# Binder variants against Peptidase M15A C-terminal domain-containing protein

The target is a bacterial Peptidase M15A C-terminal domain-containing protein.

Target sequence: MAEPRTKNFKPSELRCKCDFCKGEVPNECDPYALRMLQRIRDEVGPLGLSSAYRCARHPEESKKASPGQHFKGVAFDILVPWGVKRMQIVELALKLGAKGFGFANSFLHIDWRVSGEPVSWTYH

Starting minibinder sequence: MSAEEEIRRILERFPRRKESDRVVRRIVRKYMDRIIRARSVEELNRVKDEIAREAGRELRRRFPRREADDAYSHLAVLLARFSAVVRERLARQ

Here is the predicted structure of the unmutated complex.
Amino acid sequence: MAEPRTKNFKPSELRCKCDFCKGEVPNECDPYALRMLQRIRDEVGPLGLSSAYRCARHPEESKKASPGQHFKGVAFDILVPWGVKRMQIVELALKLGAKGFGFANSFLHIDWRVSGEPVSWTYH
Amino acid sequence: MSAEEEIRRILERFPRRKESDRVVRRIVRKYMDRIIRARSVEELNRVKDEIAREAGRELRRRFPRREADDAYSHLAVLLARFSAVVRERLARQ
């Protein structure tokens, strides 16, 4: 079974970077969500990721009472600040079925969570 | 469903429990006709910018930073949803 990847998102940038995985354990990104991310990249140009798949031992994941969206492989933290490009990505992600949107100073979190209505928040 | 009906339905479902979200909703309502009737992507973007600036000012004036930021994120997603509907309508005309 090949490790999840797309034309422009290689395994090395999709893998969990926690101290246990150290970027050396195959990622478990959801194939559908990853294809949607690739479609966004095709439309808006190159995108850097600060995070994608997170294993159960990842510090942010291990604090959660239930599996988070990064552990489910449906979340991506995109290195794009506030501005026109970020909002283009939000609009396109909504069109492609993304339902979670977290806004940070330096990155945008998007995820393909199961939800009827979109949800959004800021990181504080 | 017409673009107008869809846009009004999206606004109807916008959060209302917090006063900050009610402020966003009230501001957006003032611009609904201009959003619905936008004749170009440029006109739509100008209206969206006006809403964002007005809402940003009012939210910062009335609410703690954390609550203002969250409501602003709700506005950002709302405007993106409106934009998708209006762009689709414009593409069909």

All structures and outcomes described here are computed predictions, unverified by measurement.

## 1. D69T+D70Y

With the starting design as the baseline, does D69T+D70Y do anything to binding at all?

Yes, it is predicted to weaken binding greatly. On the binder's fourth helix, Asp69 rests against target Thr122, while Asp70 hydrogen bonds to target His124 and Thr122, including the latter's backbone. The variant has no reliable placement on the target. A bulky tyrosine may disrupt this polar network, though either replacement could be responsible. Neither is kept.

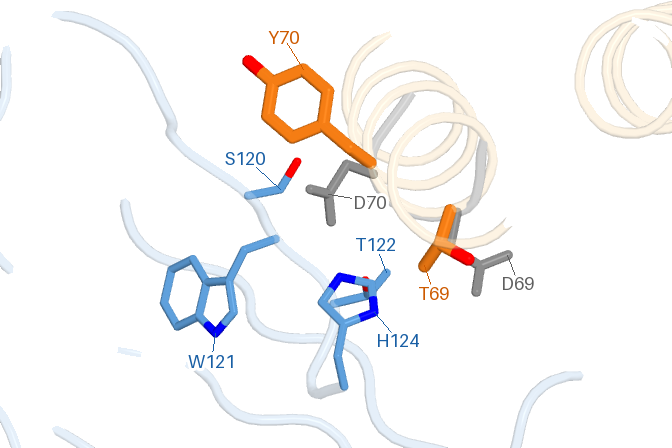
D69T+D70Y laid onto the baseline's pose, with old side chains gray, new ones orange, and target Ser120, Trp121, Thr122 and His124 blue. The close-ups each come from a single predicted structure, whose polar contacts are dashed; a bond that most other predictions lack is treated as absent in the text.

## 2. S73A+A76G

What, in short, is the binding consequence of S73A+A76G?

Predicted binding is sharply reduced, so the baseline stands. Binder Ser73 lies against target Phe103 and hydrogen bonds to Ser120, while binder Ala76 only grazes target Trp82, Met87 and Phe103. Alanine removes the serine's hydroxyl, and glycine may loosen the fourth helix. Either could explain why no convincing complex emerges.

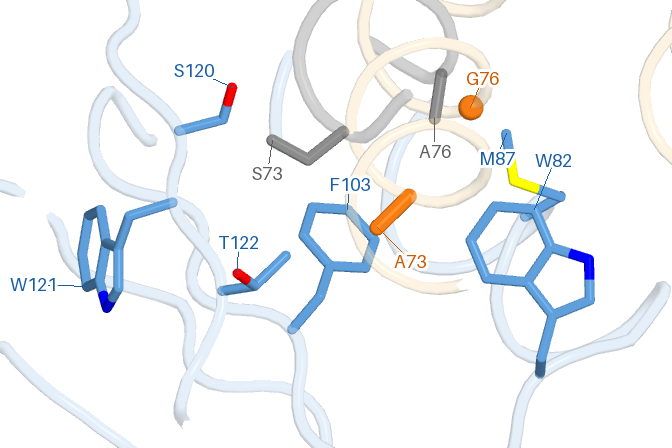
S73A+A76G near target Trp82, Met87, Phe103 and Ser120.

## 3. D70N

True or false: relative to the baseline, D70N would favor binding?

False; it is predicted to disfavor binding strongly, and the variant is set aside. Asparagine keeps the size of binder Asp70 but exchanges its charged carboxylate for a neutral amide. That might upset the hydrogen bonds to target Thr122 and His124, but the variant's position is too uncertain to show new contacts.

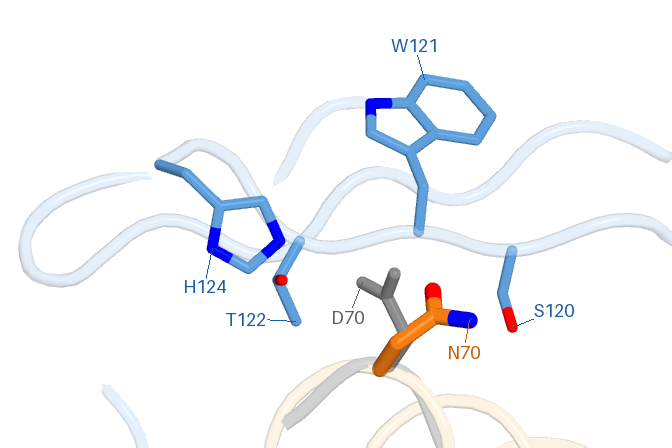
D70N laid onto the baseline's pose beside target Ser120, Trp121, Thr122 and His124.

## 4. R66T+H74S

Does R66T+H74S make any difference to binding?

Yes, modelled binding is much weaker, and the pair is dropped. On the fourth helix, binder Arg66 leans on target His124, and binder His74 touches target Ser120 and hydrogen bonds to its backbone. Both replacements are shorter and may fail to reach these partners, although there is no dependable bound structure to check.

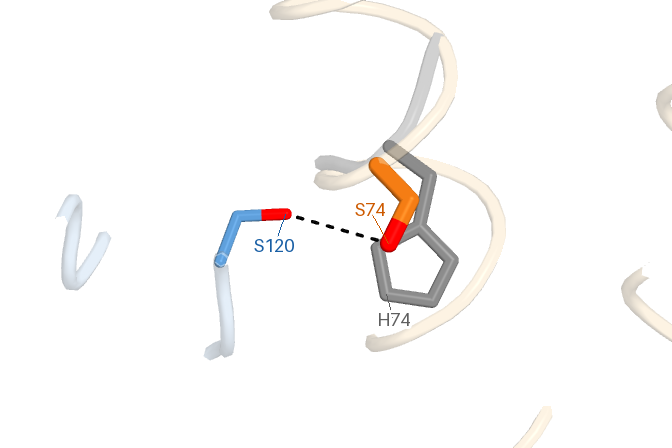
H74S beside target Ser120.

## 5. D70G+R81E

How can the effect of D70G+R81E on binding be summed up?

A large predicted loss, which leaves the baseline unchanged. Glycine removes the side chain that bonds to target Thr122 and His124. Further along the same helix, binder Arg81 lies against target Leu94 and Pro118 and forms a salt bridge with Glu117, which a glutamate would probably repel. The variant cannot be placed with confidence, and the two effects cannot be separated.

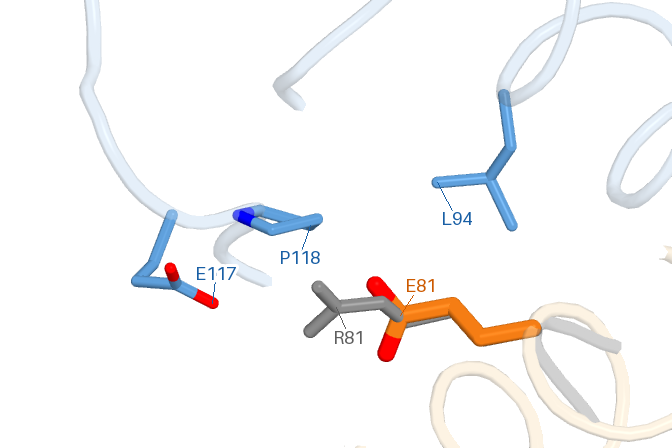
R81E laid onto the baseline's pose near target Leu94, Glu117 and Pro118.

## 6. R13N+R81I

Is it true that R13N+R81I would favor binding over the baseline?

No, it is expected to disfavor binding heavily and is not kept. Binder Arg13, on the first helix, and Arg81 both form salt bridges with Glu117 in a target loop. Neither asparagine nor isoleucine offers a positive charge, which may be why the variant finds no clear binding position.

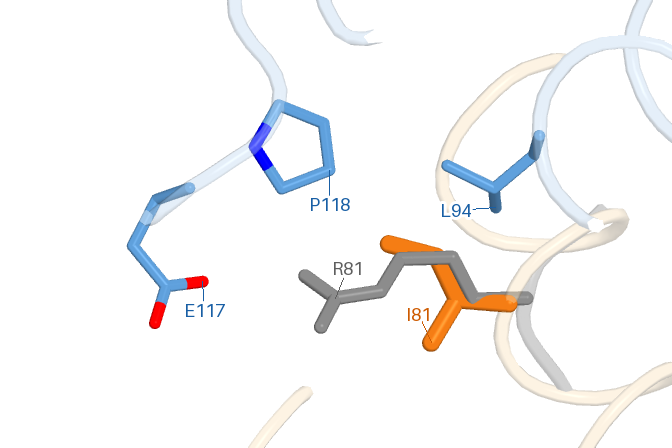
R81I near target Leu94, Glu117 and Pro118.

## 7. D70N+R87K

Does D70N+R87K change binding at all?

Yes, it strengthens predicted binding and becomes the baseline. Binder Asn70 keeps the hydrogen bond to the backbone of target Thr122 but loses aspartate's bonds to the Thr122 and His124 side chains. Binder Lys87, late in the fourth helix, forms a salt bridge with target Glu91 just as arginine did.

Since D70N alone fares so badly, the lysine appears to make the difference, at least alongside Asn70. The contacts do not reveal why.

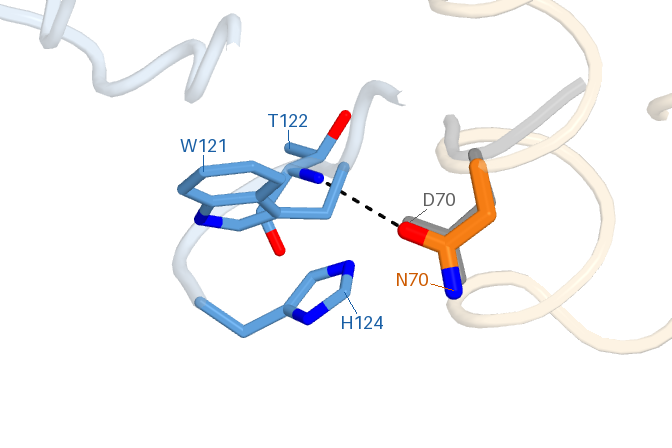
D70N beside target Trp121, Thr122 and His124.

## 8. M32L

In brief, what does M32L mean for binding?

Reduced binding is predicted, so methionine stays. Position 32 is on the binder's second helix, and neither side chain makes lasting contact with the target. An effect on the binder's own fold is possible, but the interface offers no explanation.

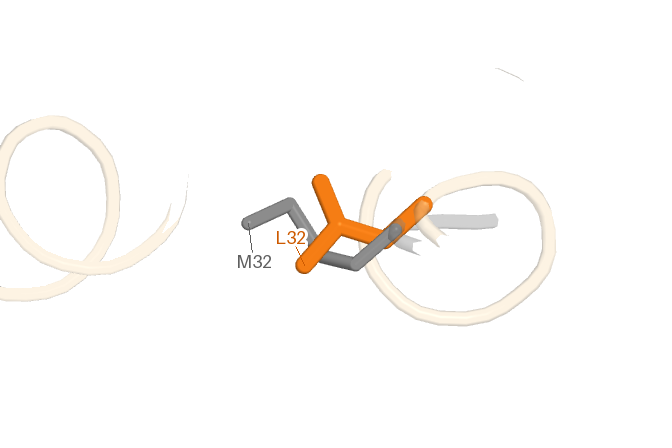
M32L, with no target residue close enough to be drawn.

## 9. R13L+R66D

True or false: R13L+R66D would improve on the baseline's binding?

False; computed binding is far poorer, and both arginines stay. Binder Leu13 still touches target Glu117, and binder Asp66 still touches target His124, so the contacts leave the loss unexplained. Removing positive charge near Glu117 may matter, as may aspartate's low tendency to form helices.

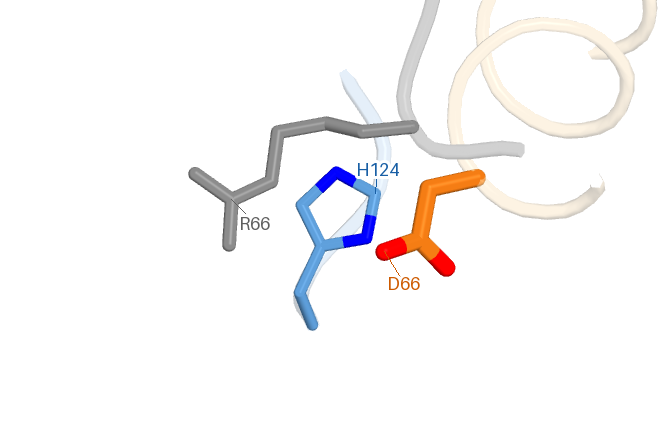
R66D beside target His124.

## 10. D69H+S83R

Does D69H+S83R have any effect on binding?

Yes, it is predicted to weaken binding severely and is discarded. In this baseline, binder Asp69 sits against target Thr122 and hydrogen bonds to His124, while binder Ser83, on the same helix, just brushes target Glu91. The larger replacements might crowd the interface, but no trustworthy arrangement of the complex is available to confirm that.

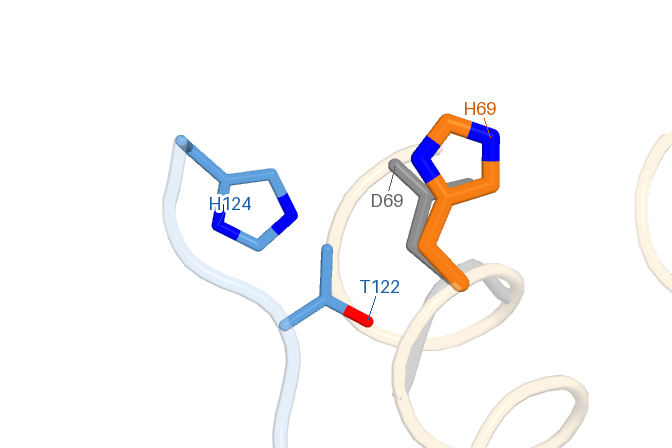
D69H laid onto the baseline's pose beside target Thr122 and His124.

## 11. R66E+A84I

What is the overall binding consequence of R66E+A84I?

Predicted binding is greatly enhanced, and both replacements join the baseline. Binder Glu66 rests on target His124 as arginine did. Binder Ala84 offered a backbone hydrogen bond to target Glu91, whereas Ile84 nestles against Glu91, Leu94 and Lys95 on a target helix. Binder Tyr72 also gains contact with target Trp82.

Isoleucine plausibly suits the nonpolar surface formed by the leucine and the carbon chains of its charged neighbors. Without a variant carrying either replacement alone, however, the credit belongs to the pair.

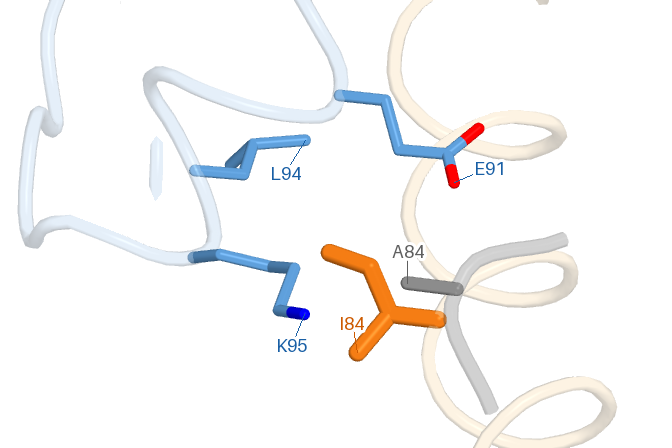
A84I beside target Glu91, Leu94 and Lys95.

## 12. E66G+H74D

True or false: compared with the baseline, E66G+H74D would favor binding?

False; it is expected to disfavor binding and is not carried forward. Binder Asp74 hydrogen bonds to target Ser120, where histidine simply rested against it, but binder Gly66 nearly loses touch with target His124. Lost packing and a more flexible helix may outweigh the new bond.

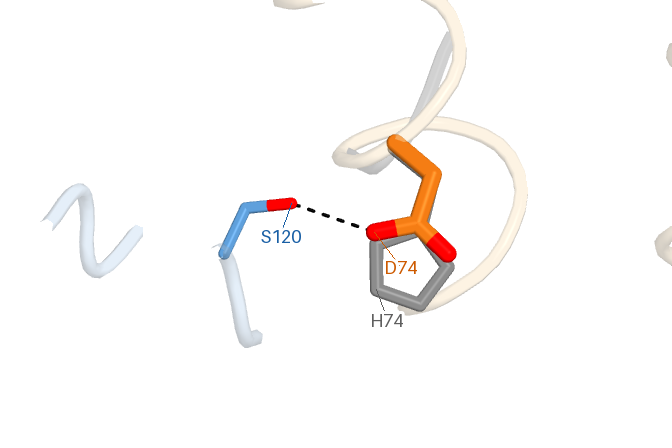
H74D beside target Ser120.

## 13. S73R+S83D

Does S73R+S83D alter binding at all?

Yes, modelled binding is far weaker, so both serines remain. Binder Ser73 fits against target Phe103, where arginine may be too large. Binder Ser83 hydrogen bonds to target Glu91 in this baseline, and aspartate would bring like charges together. Both explanations are tentative, since the variant has no well-defined place on the target.

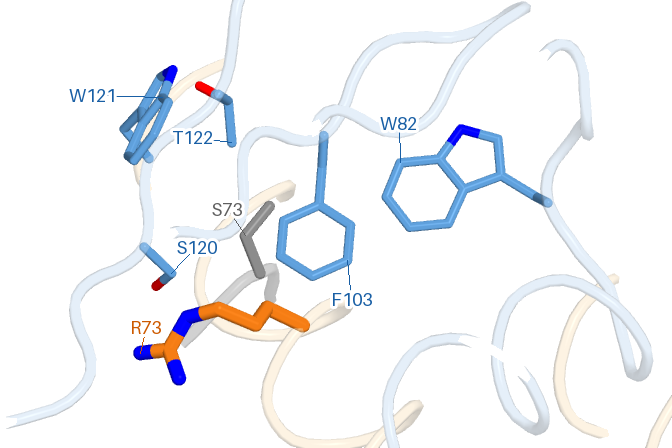
S73R among target Trp82, Phe103, Ser120, Trp121 and Thr122.

## 14. A76L

How is the effect of A76L on binding best summarised?

Enhanced binding is predicted, and the leucine enters the baseline. Binder Ala76 contacted target Met87, whereas Leu76 also reaches Trp82 and Phe103. Fuller coverage of this hydrophobic patch probably outweighs the losses elsewhere: a hydrogen bond from binder Asn70 to target Thr122, and the contacts of binder Tyr72 and Ala80 with target Trp82 and Glu91, respectively.

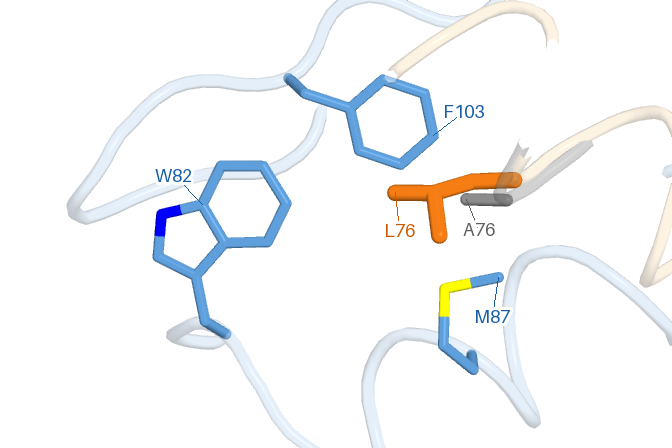
A76L beside target Trp82, Met87 and Phe103.

## 15. R13H

Is it true that R13H would favor binding relative to the baseline?

No, predicted binding is about the same, and arginine is retained. Binder His13 still lies against target Glu117 but lacks the salt bridge, while binder Ala80 regains contact with target Glu91. The bridge may be dispensable because binder Arg81 also pairs with Glu117, or the regained contact may compensate.

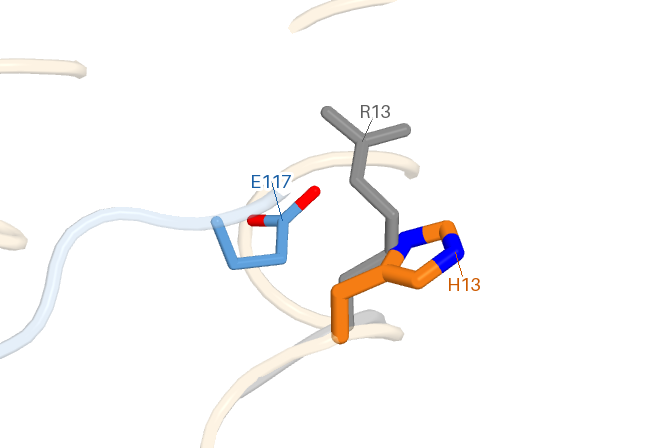
R13H beside target Glu117.

## 16. E66N+S83R

Does E66N+S83R do anything to binding?

Yes, it is predicted to weaken binding greatly, and the baseline holds. Binder Asn66 adds a hydrogen bond to the existing contact with target His124, and binder Arg83 forms a salt bridge with target Glu91, which serine scarcely reached.

However, binder Lys48, on the third helix, loses its own bridge to Glu91. Binder Asp69 stops packing against target His124, and binder Ser73 loses its backbone hydrogen bond to target Ser120. The new bonds may come at the cost of a better overall fit.

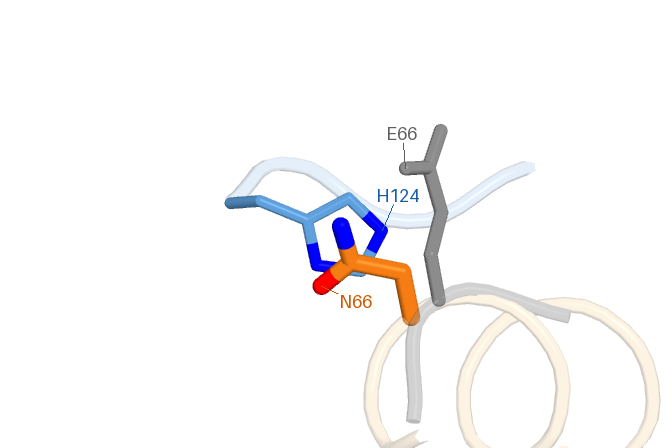
E66N beside target His124.

## Which design ranks highest?

The best design carries R66E+D70N+A76L+A84I+R87K. It is predicted to bind far better than the start, with a confidently modelled interface.

Its sequence: MSAEEEIRRILERFPRRKESDRVVRRIVRKYMDRIIRARSVEELNRVKDEIAREAGRELRRRFPREEADNAYSHLLVLLARFSIVVKERLARQ

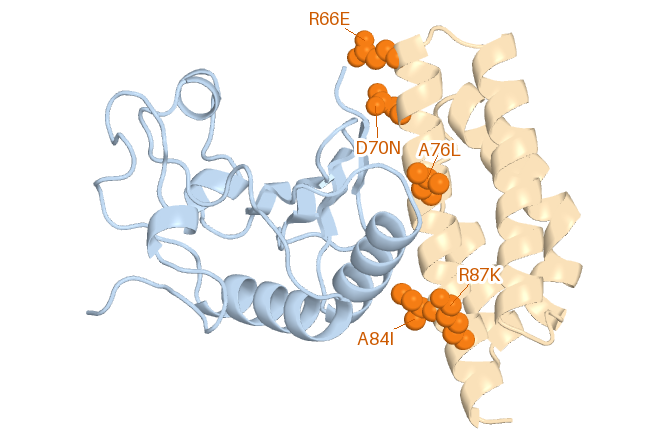
The whole final complex, with the target pale blue, the binder pale orange, and side chains that differ from the start as orange spheres.

## What does this target want from a binder?

The predictions favor a helix with a nonpolar face. Binder Leu76 covers target Trp82, Met87 and Phe103; binder Val77 meets target Leu94, Phe101 and Phe103; and binder Ile84 lies against target Glu91, Leu94 and Lys95.

Along the target stretch from Ser120 to His124, they favor polar partners: binder Glu66 for packing, and Asp69, Asn70, a small Ser73 and His74 for hydrogen bonding. Asn70 is favored only in designs that also carry Lys87. Positive side chains complete the modelled interface, with binder Lys48 and Lys87 facing target Glu91, and binder Arg81 and Arg13 facing target Glu117, although histidine serves about equally at position 13.

The predictions argue against M32L, even though it lies off the interface. They also disfavor variants with glycine in the binding helix, a replacement for binder Arg81, arginine at binder position 73 or 83, or aspartate at 83, though all of these were seen only in paired replacements. An added hydrogen bond or salt bridge does not ensure better predicted binding when existing contacts are lost.